# Mutations in a nanobody directed at a PPPDE domain-containing protein

The target was a PPPDE domain-containing protein from Aspergillaceae: MSSTVSICVAISASEGVYKHWGVFIDAPREEDKVFLQVAGSDGRFRYELETRDVRQSERLVELLPLYDVNVAEINSIKTVASQVTIHNEIRGWNCQDYVLDLLEALEKEAIVNSEDARYKKQKDLLHRKQEGLA

The starting nanobody, numbered sequentially along its chain, was: EVQLVESGGGLVQPGGSLRLSCAASGFTISEYPMSWVRQAPGKGLEWIGRIHGIPATSYNPSLQSLVTISRDNSKNTLYLQMNSLRAEDTATYYCARIYSGGPFDYDYWGQGTTVTVSS

The predicted pose of the binder on its target:
């Protein structure tokens, strides 16, 4: 049986100036749920993968759905996420930039269809929430 | 000129295994997502799986235990390993390149290689 899962951006309150972003794959079973992010602070970010339902976090502000993929894509998404460059050499680069870079990588690998109308709309909404722009 | 040429098809007994090849020319296979797709007689196209520019693969869940996609960049060749073949796996097998767009937006296809699973 084929099924789809939603790729979402989880936006959470943080102790810092800007809200924290991560990519949440909302698979049906708890053990299949995946949260992809960079953790740390300016100049010291590191990639993290967690198996948890982000809705259980008291800090969650918003869960923005972007795109539905087949469950077959989950492992490839994890691999792409682990290989996105973490730009600790760039002052001001942060978790929000990581999420946007991850989405671009998923588009390049054809996991996400960059021409999908709903995806484009939802990604534009995400861009409008980006903080700290020059 | 972009070309994709599948080979390795033929007659195989149920329970058998077969490795198909897709030789690419005119481009570097590691630079594009590539898929294997099949079409059984009288049926529509069925996606088997995709190998990405990075070394990651995505598979049709109904087939994932039976197939493995790999590539050899030095030979610019994509492979499909199939195991435990059954009569319902009889089909023409194609490799296809994704240039842009979504996971099923293929810009080039091979001619196909036919696999027949029969006693």
């Amino acid at each position: 049986m084929s099924s789809t899962v939603s790729i979402c951006v989880a936006i959470s309150a943080s102790e810092g100036v800007y809200k924290h972003w991560g990519v949440f794959i909302d698979a049906p079973r708890e053990e299949d749920k995946v949260f992809l992010q960079v953790a740390g602070s300016d100049g010291r970010f590191r990639y993290e993968l967690e198996t948890r339902d982000v809705r259980q976090s008291e800090r969650l502000v918003e869960l923005l759905p972007l795109y539905d993929v087949n469950v077959a894509e989950i492992n490839s998404i994890k691999t792409v996420a682990s290989q996105v460059t973490i730009h600790n050499e760039i002052r001001g680069w942060n978790c929000q930039d990581y999420v946007l870079d991850l989405l671009e990588a998923l588009e390049k690998e054809a996991i996400v269809n960059s021409e999908d109308a709903r995806y484009k709309k939802q990604k534009d909404l995400l861009h409008r929430k980006q903080e700290g722009l020059a | 000129e972009v070309q994709l040429v599948e080979s390795g098809g033929g007659l195989v007994q149920p329970g058998g295994s077969l490795r198909l090849s897709c030789a690419a020319s005119g481009f570097t296979i590691s630079e594009y997502p590539m898929s294997w797709v099949r079409q059984a007689p009288g049926k529509g196209l069925e996606w088997i799986g995709r190998i990405h520019g990075i070394p990651a693969t995505s598979y049709n869940p109904s087939l994932q235990s039976l197939v493995t996609i790999s590539r050899d960049n030095s030979k610019n060749t994509l492979y499909l390993q199939m195991n435990s073949l059954r009569a319902e796996d009889t089909a023409t097998y194609y490799c296809a390149r994704i240039y842009s767009g979504g996971p099923f937006d293929y810009d080039y296809w091979g001619q196909g290689t036919t696999v027949t699973v029969s006693s």

All structures and binding outcomes described here were predicted computationally, and none was measured.

(1) His52Leu, in the nanobody's CDR2 loop, gave a predicted gain over the starting design. The starting design could not be placed reliably on the target, whereas the mutant rested Leu52 against target Glu109. Leucine probably suited the nonpolar stem of that glutamate better than the more polar histidine did. This mutant became the best design so far.

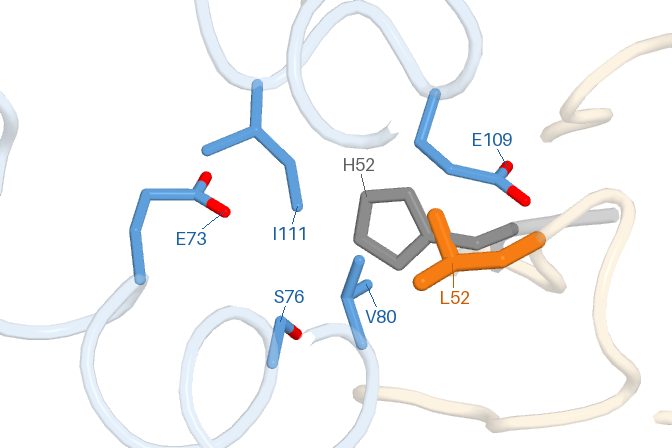
His52Leu, with the old side chain in gray, the new one in orange, and target Glu73, Ser76, Val80, Glu109 and Ile111 in blue. Dashes in these pictures mark polar contacts in a single prediction; the discussion ignores those that don't recur across predictions.

(2) Pro33Met in CDR1 and Gly53Leu in CDR2 together came out far behind the best design so far in the prediction. Pro33 had packed against target Glu109, to which the Gly53 backbone was hydrogen bonded, but the mutant had no dependable binding mode. Either larger side chain might have disturbed the fit around that glutamate.

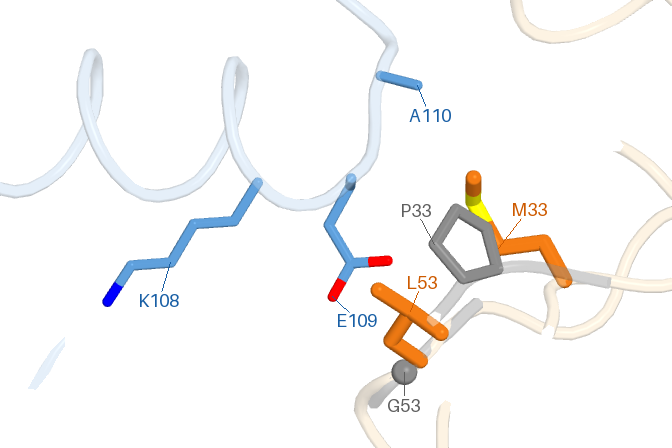
Pro33Met and Gly53Leu beside target Lys108, Glu109 and Ala110.

(3) Pairing Arg50Ile with Leu52Val in CDR2 produced a large predicted loss. Arg50 had made a salt bridge with target Glu73 and a hydrogen bond to target Ser76, neither of which an isoleucine side chain could supply. Valine also shortened the reach toward target Glu109, so either mutation could explain why the mutant's placement became uncertain.

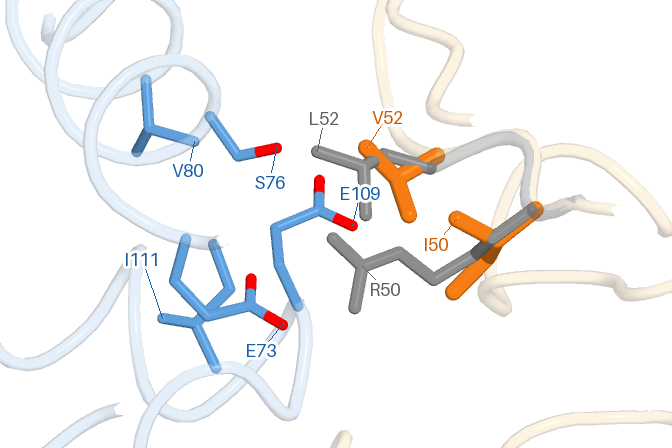
Arg50Ile and Leu52Val laid onto the earlier design's pose, near target Glu73, Ser76 and Glu109.

(4) Leu52Phe with Ile54Ser, both in CDR2, was predicted to destabilize the complex severely. Leu52 had touched target Glu109, and Ile54 had covered target Thr79, Val80 and Gln83 on a helix. No convincing arrangement remained. Small, polar serine seemed a poor cover for that patch, although the phenylalanine may also have contributed.

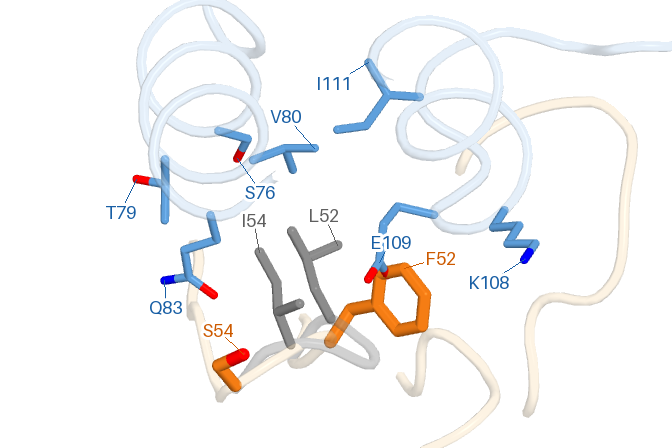
Leu52Phe and Ile54Ser superimposed on the earlier pose, with target Thr79, Val80, Gln83 and Glu109.

(5) Leu52Ile alone brought a large predicted loss. Leucine had lain against target Glu109, but its isomer left the nanobody without a well-defined position. Hydrophobicity was evidently insufficient here, and branching next to the backbone may have been hard to accommodate.

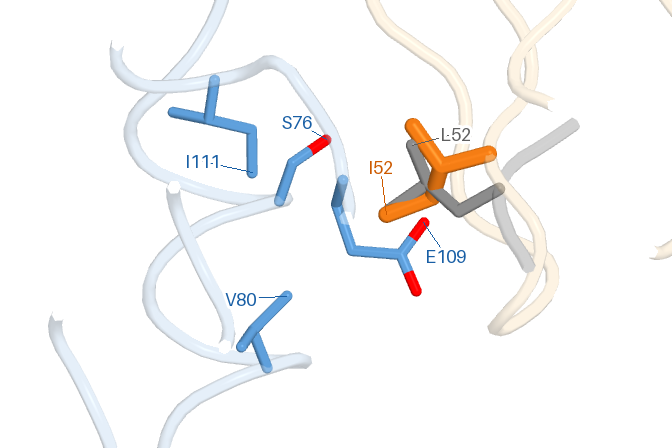
Leu52Ile among target Ser76, Val80, Glu109 and Ile111.

(6) A mutant carrying Leu52Pro and, in CDR3, Gly101Leu fell far behind in the prediction. Previously Leu52 had met target Glu109 and Gly101 had just grazed target Asn113; now the complex could not be modelled with confidence. Proline may have distorted CDR2, or leucine may have crowded CDR3.

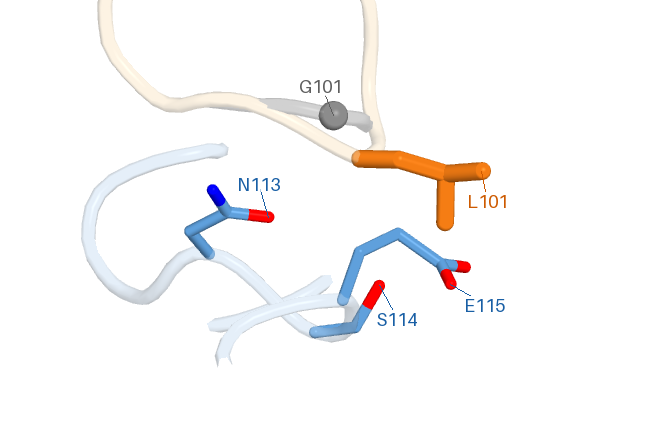
Gly101Leu laid onto the earlier pose, beside target Asn113, Ser114 and Glu115.

(7) For Leu52Asn combined with Ile54Ser, the predicted loss was large. Polar groups replaced the nonpolar side chains that had contacted target Glu109 and the helix around target Val80, and no reliable pose emerged. Burying polar groups without hydrogen-bond partners is costly, which offered a plausible explanation.

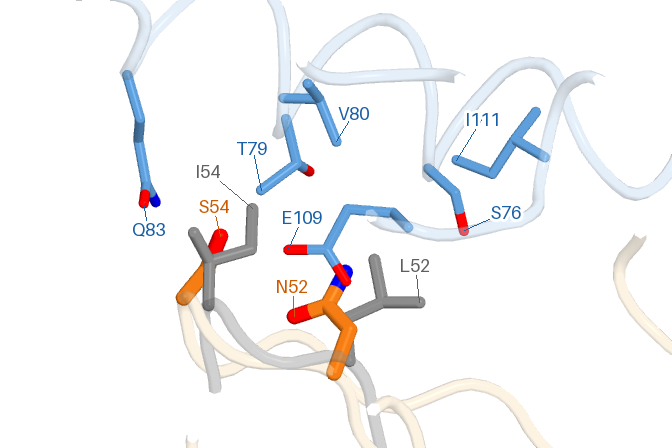
Leu52Asn and Ile54Ser overlaid on the earlier pose, with target Thr79, Val80, Gln83 and Glu109.

(8) Leu52Ser, together with Gly102His in CDR3, was predicted to destabilize the complex greatly. Serine was probably too short to reproduce leucine's packing against target Glu109, while histidine added bulk where Gly102 had only brushed target Ala110. The mutant's placement was unresolved, and the two effects could not be separated.

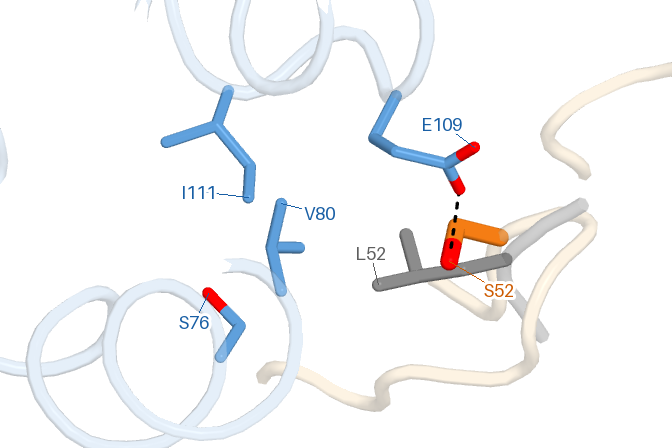
Leu52Ser near target Ser76, Val80, Glu109 and Ile111.

(9) Gly53Ile, together with Gly102Glu, came out far ahead in the prediction. Ile53 kept the backbone hydrogen bond to target Glu109 and added packing against target Lys108 and Glu109, whose hydrocarbon stems can support a nonpolar side chain. Nanobody Gly101 also gained a hydrogen bond between its backbone and that of target Ala110. Glu102 lay near the like charge of target Glu73, making isoleucine the likelier source of the gain, though neither mutation was tested alone. Both were carried forward with Leu52.

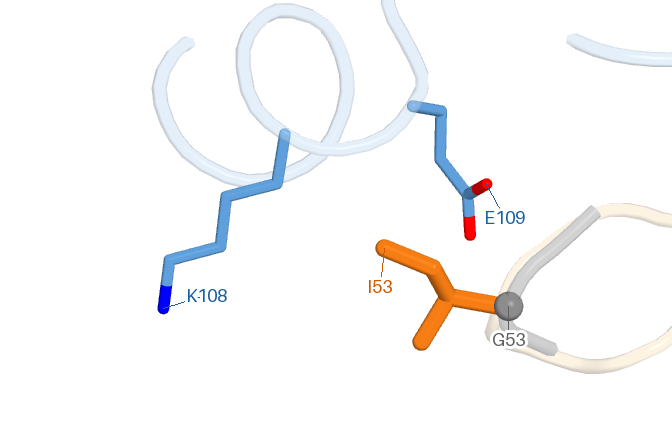
Gly53Ile beside target Lys108 and Glu109.

(10) Ile54Ser on its own gave a predicted loss against the new best design so far. The backbone hydrogen bond to target Glu109 survived, but the packing against target Thr79, Val80 and Gln83 disappeared. This suggested that nonpolar contact with the helix mattered in its own right.

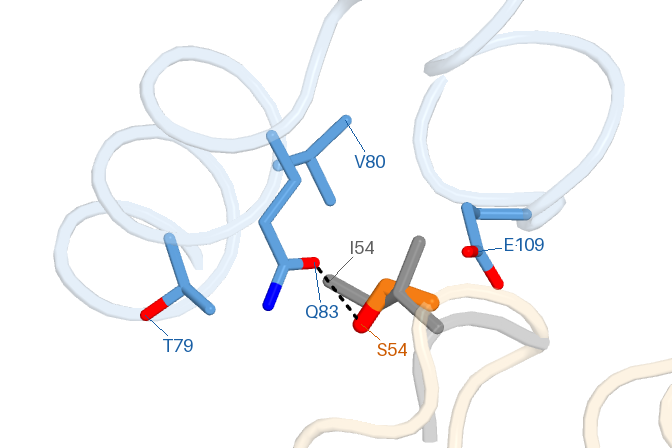
Ile54Ser with target Thr79, Val80, Gln83 and Glu109.

(11) The Ile53Leu mutant came out behind in the prediction. Leucine retained the packing and backbone hydrogen bond at target Glu109 but lost touch with target Lys108. The nanobody shifted: its Arg50 traded a hydrogen bond to target Ser76 for one to the Glu109 backbone, its Ser58 bonded to Ser76 instead, and its Leu52 reached target Thr79. These contacts apparently did not make up for isoleucine's fit.

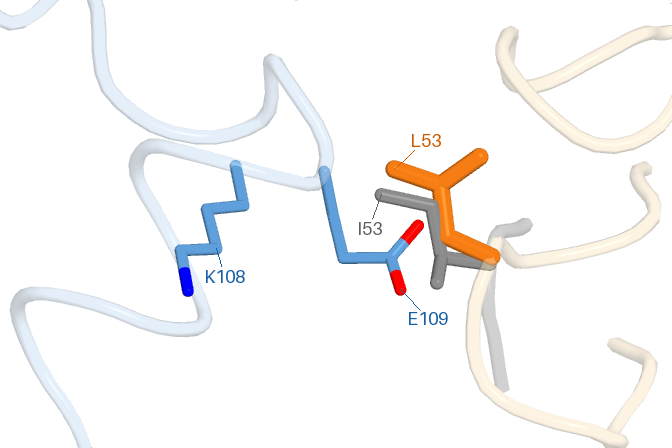
Ile53Leu next to target Lys108 and Glu109.

(12) Leu52Tyr was predicted to stabilize the complex. Where leucine had packed only against target Glu109, tyrosine also reached target Ser76 and Ile111 and hydrogen bonded to target Glu73. Nanobody Arg50 left Glu73 and Ser76 to form a salt bridge with Glu109 and a hydrogen bond to its backbone, while nanobody Gly101 lost its bond to target Ala110. The ring's broader coverage probably helped outweigh the losses, and Tyr52 was kept.

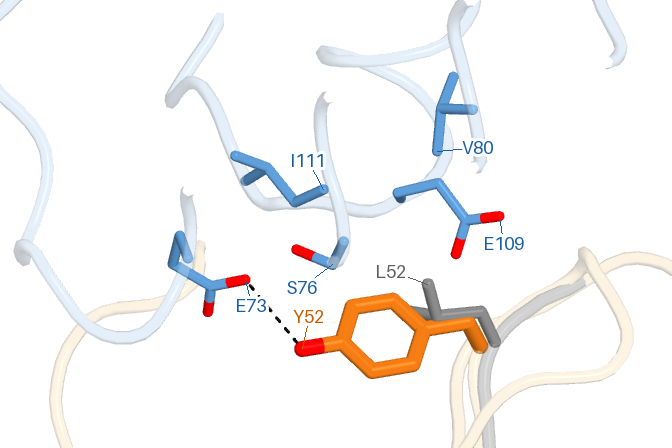
Leu52Tyr among target Glu73, Ser76, Val80, Glu109 and Ile111.

(13) Tyr52Asp led to a large predicted loss. It removed the ring that had spanned target Ser76, Glu109 and Ile111, and no trustworthy pose remained. A short, negative side chain would probably also have been repelled by target Glu73 and Glu109.

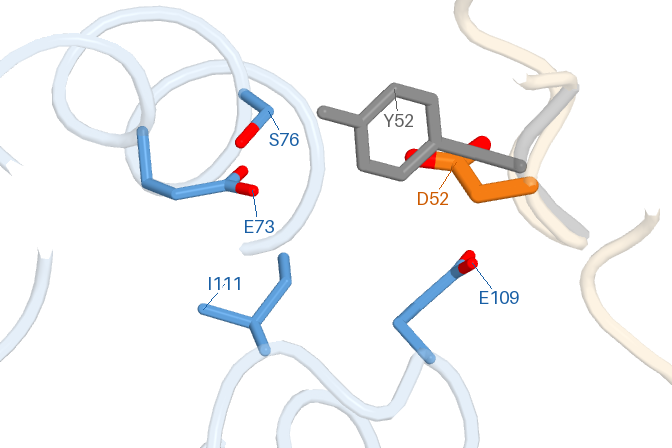
Tyr52Asp laid onto the earlier pose, with target Glu73, Ser76, Glu109 and Ile111.

(14) With Ile53Glu, the nanobody dropped far behind in the prediction. Isoleucine had rested on target Lys108 and Glu109, whereas the mutant could not be positioned reliably. Any attraction to the lysine was presumably outweighed by lost nonpolar packing and repulsion from the neighboring glutamate.

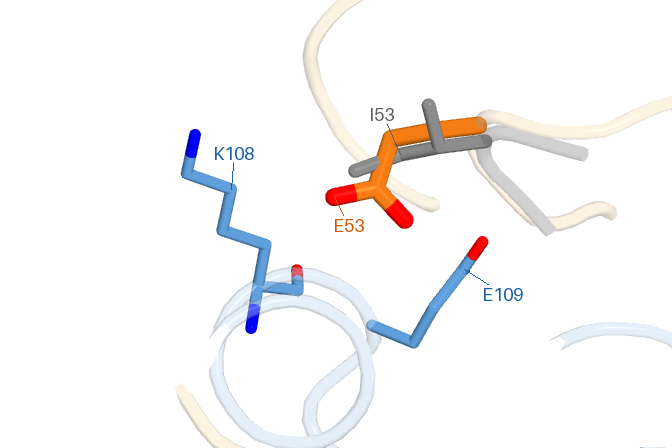
Ile53Glu superimposed on the earlier pose, beside target Lys108 and Glu109.

(15) Tyr52Lys was predicted to destabilize the complex strongly. Lysine formed a salt bridge with target Glu73 and still touched target Ser76 and Ile111, but no longer packed against target Glu109. Nanobody Arg50 also moved its salt bridge from Glu109 to Glu73. New contacts from nanobody Ile54 and Gly101 to target Ser76 and Asn113, respectively, did not compensate, suggesting that the hold on Glu109 mattered more than charge pairing with Glu73.

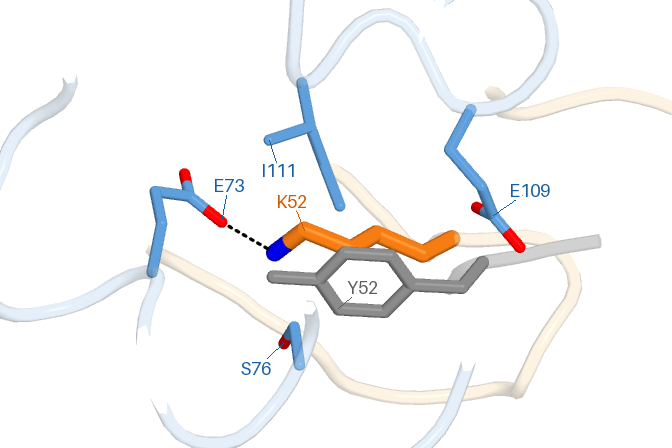
Tyr52Lys near target Glu73, Ser76, Glu109 and Ile111.

(16) Combining Ile54Val with Gly101Ser yielded a predicted gain. Valine gave up target Thr79 but kept the packing against target Val80 and Gln83 and the backbone bond to target Glu109. Ser101 packed against target Glu73 and formed a backbone-to-backbone hydrogen bond with target Ala110, which glycine had scarcely reached. Nanobody Tyr52 exchanged its contacts with target Glu73 and Ile111 for packing against Thr79 and Val80, and nanobody Pro55 met Gln83. The smaller valine may have let its neighbors settle onto the helix, although serine could equally have supplied the gain. Both mutations were retained.

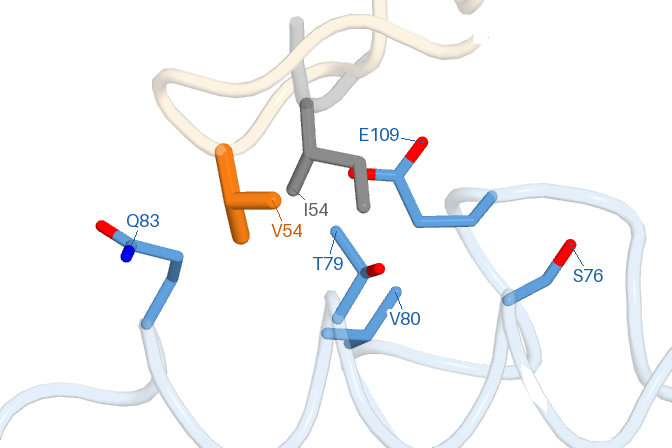
Ile54Val with target Ser76, Thr79, Val80, Gln83 and Glu109.

(17) Ile53Phe, paired with Tyr99Arg in CDR3, came out far behind in the prediction. Phe53 preserved isoleucine's contacts with target Lys108 and Glu109, and Arg99, like the tyrosine, only skimmed target Ala110. The contacts therefore did not explain the loss.

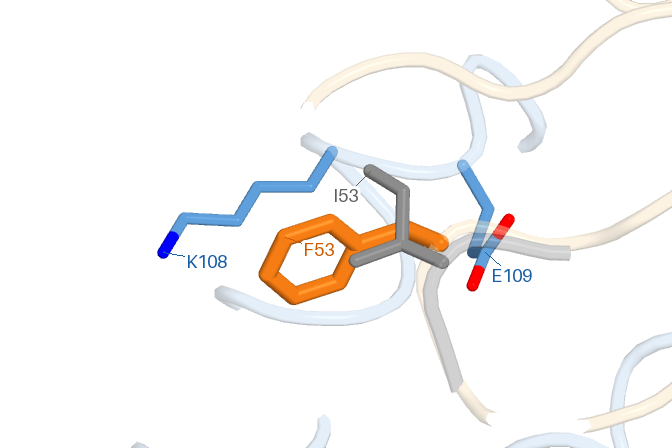
Ile53Phe beside target Lys108 and Glu109.

The best design overall was mutant 16, which carried His52Tyr, Gly53Ile, Ile54Val, Gly101Ser and Gly102Glu. It showed a large predicted gain over the starting nanobody and had a confidently modelled interface.

Its sequence was: EVQLVESGGGLVQPGGSLRLSCAASGFTISEYPMSWVRQAPGKGLEWIGRIYIVPATSYNPSLQSLVTISRDNSKNTLYLQMNSLRAEDTATYYCARIYSSEPFDYDYWGQGTTVTVSS

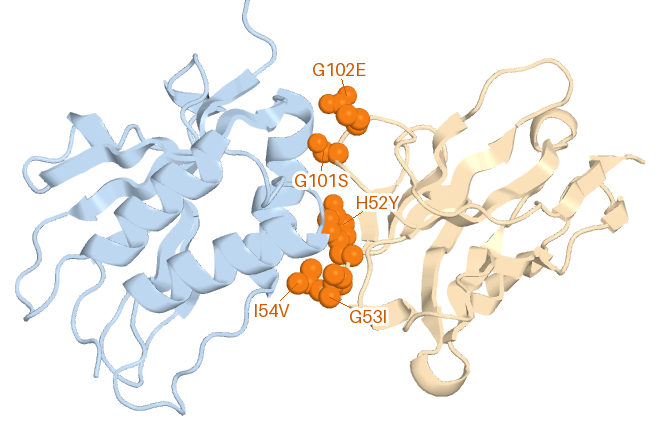
The whole final complex, with the target in pale blue, the nanobody in pale orange and the side chains that differ from the start as orange spheres.

Taken together, the predictions favored a binder that surrounded target Glu109 and covered the target helix from Ser76 to Gln83, mainly through CDR2. On the nanobody, position 52 did best with a broad, uncharged tyrosine spanning both regions, position 53 with isoleucine against target Lys108 and Glu109, and position 54 with a branched nonpolar side chain, valine or isoleucine, against target Val80 and Gln83. The backbones of residues 53 and 54, the positive charge of Arg50 and the ring of Pro33 all engaged target Glu109. Nanobody Pro55 extended the interface to target Gln83, and nanobody Ser101 to target Glu73 and Ala110.

The predictions disfavored histidine, isoleucine, aspartate or lysine at nanobody position 52, leucine or glutamate at 53, and serine at 54. Replacements of nanobody Pro33, Arg50 and Tyr99 also fared poorly, but were tested only alongside other mutations. Although the site was rich in charged residues, the predictions favored well-shaped, uncharged side chains at positions 52 and 53 over added charge, and distinguished even between leucine and isoleucine.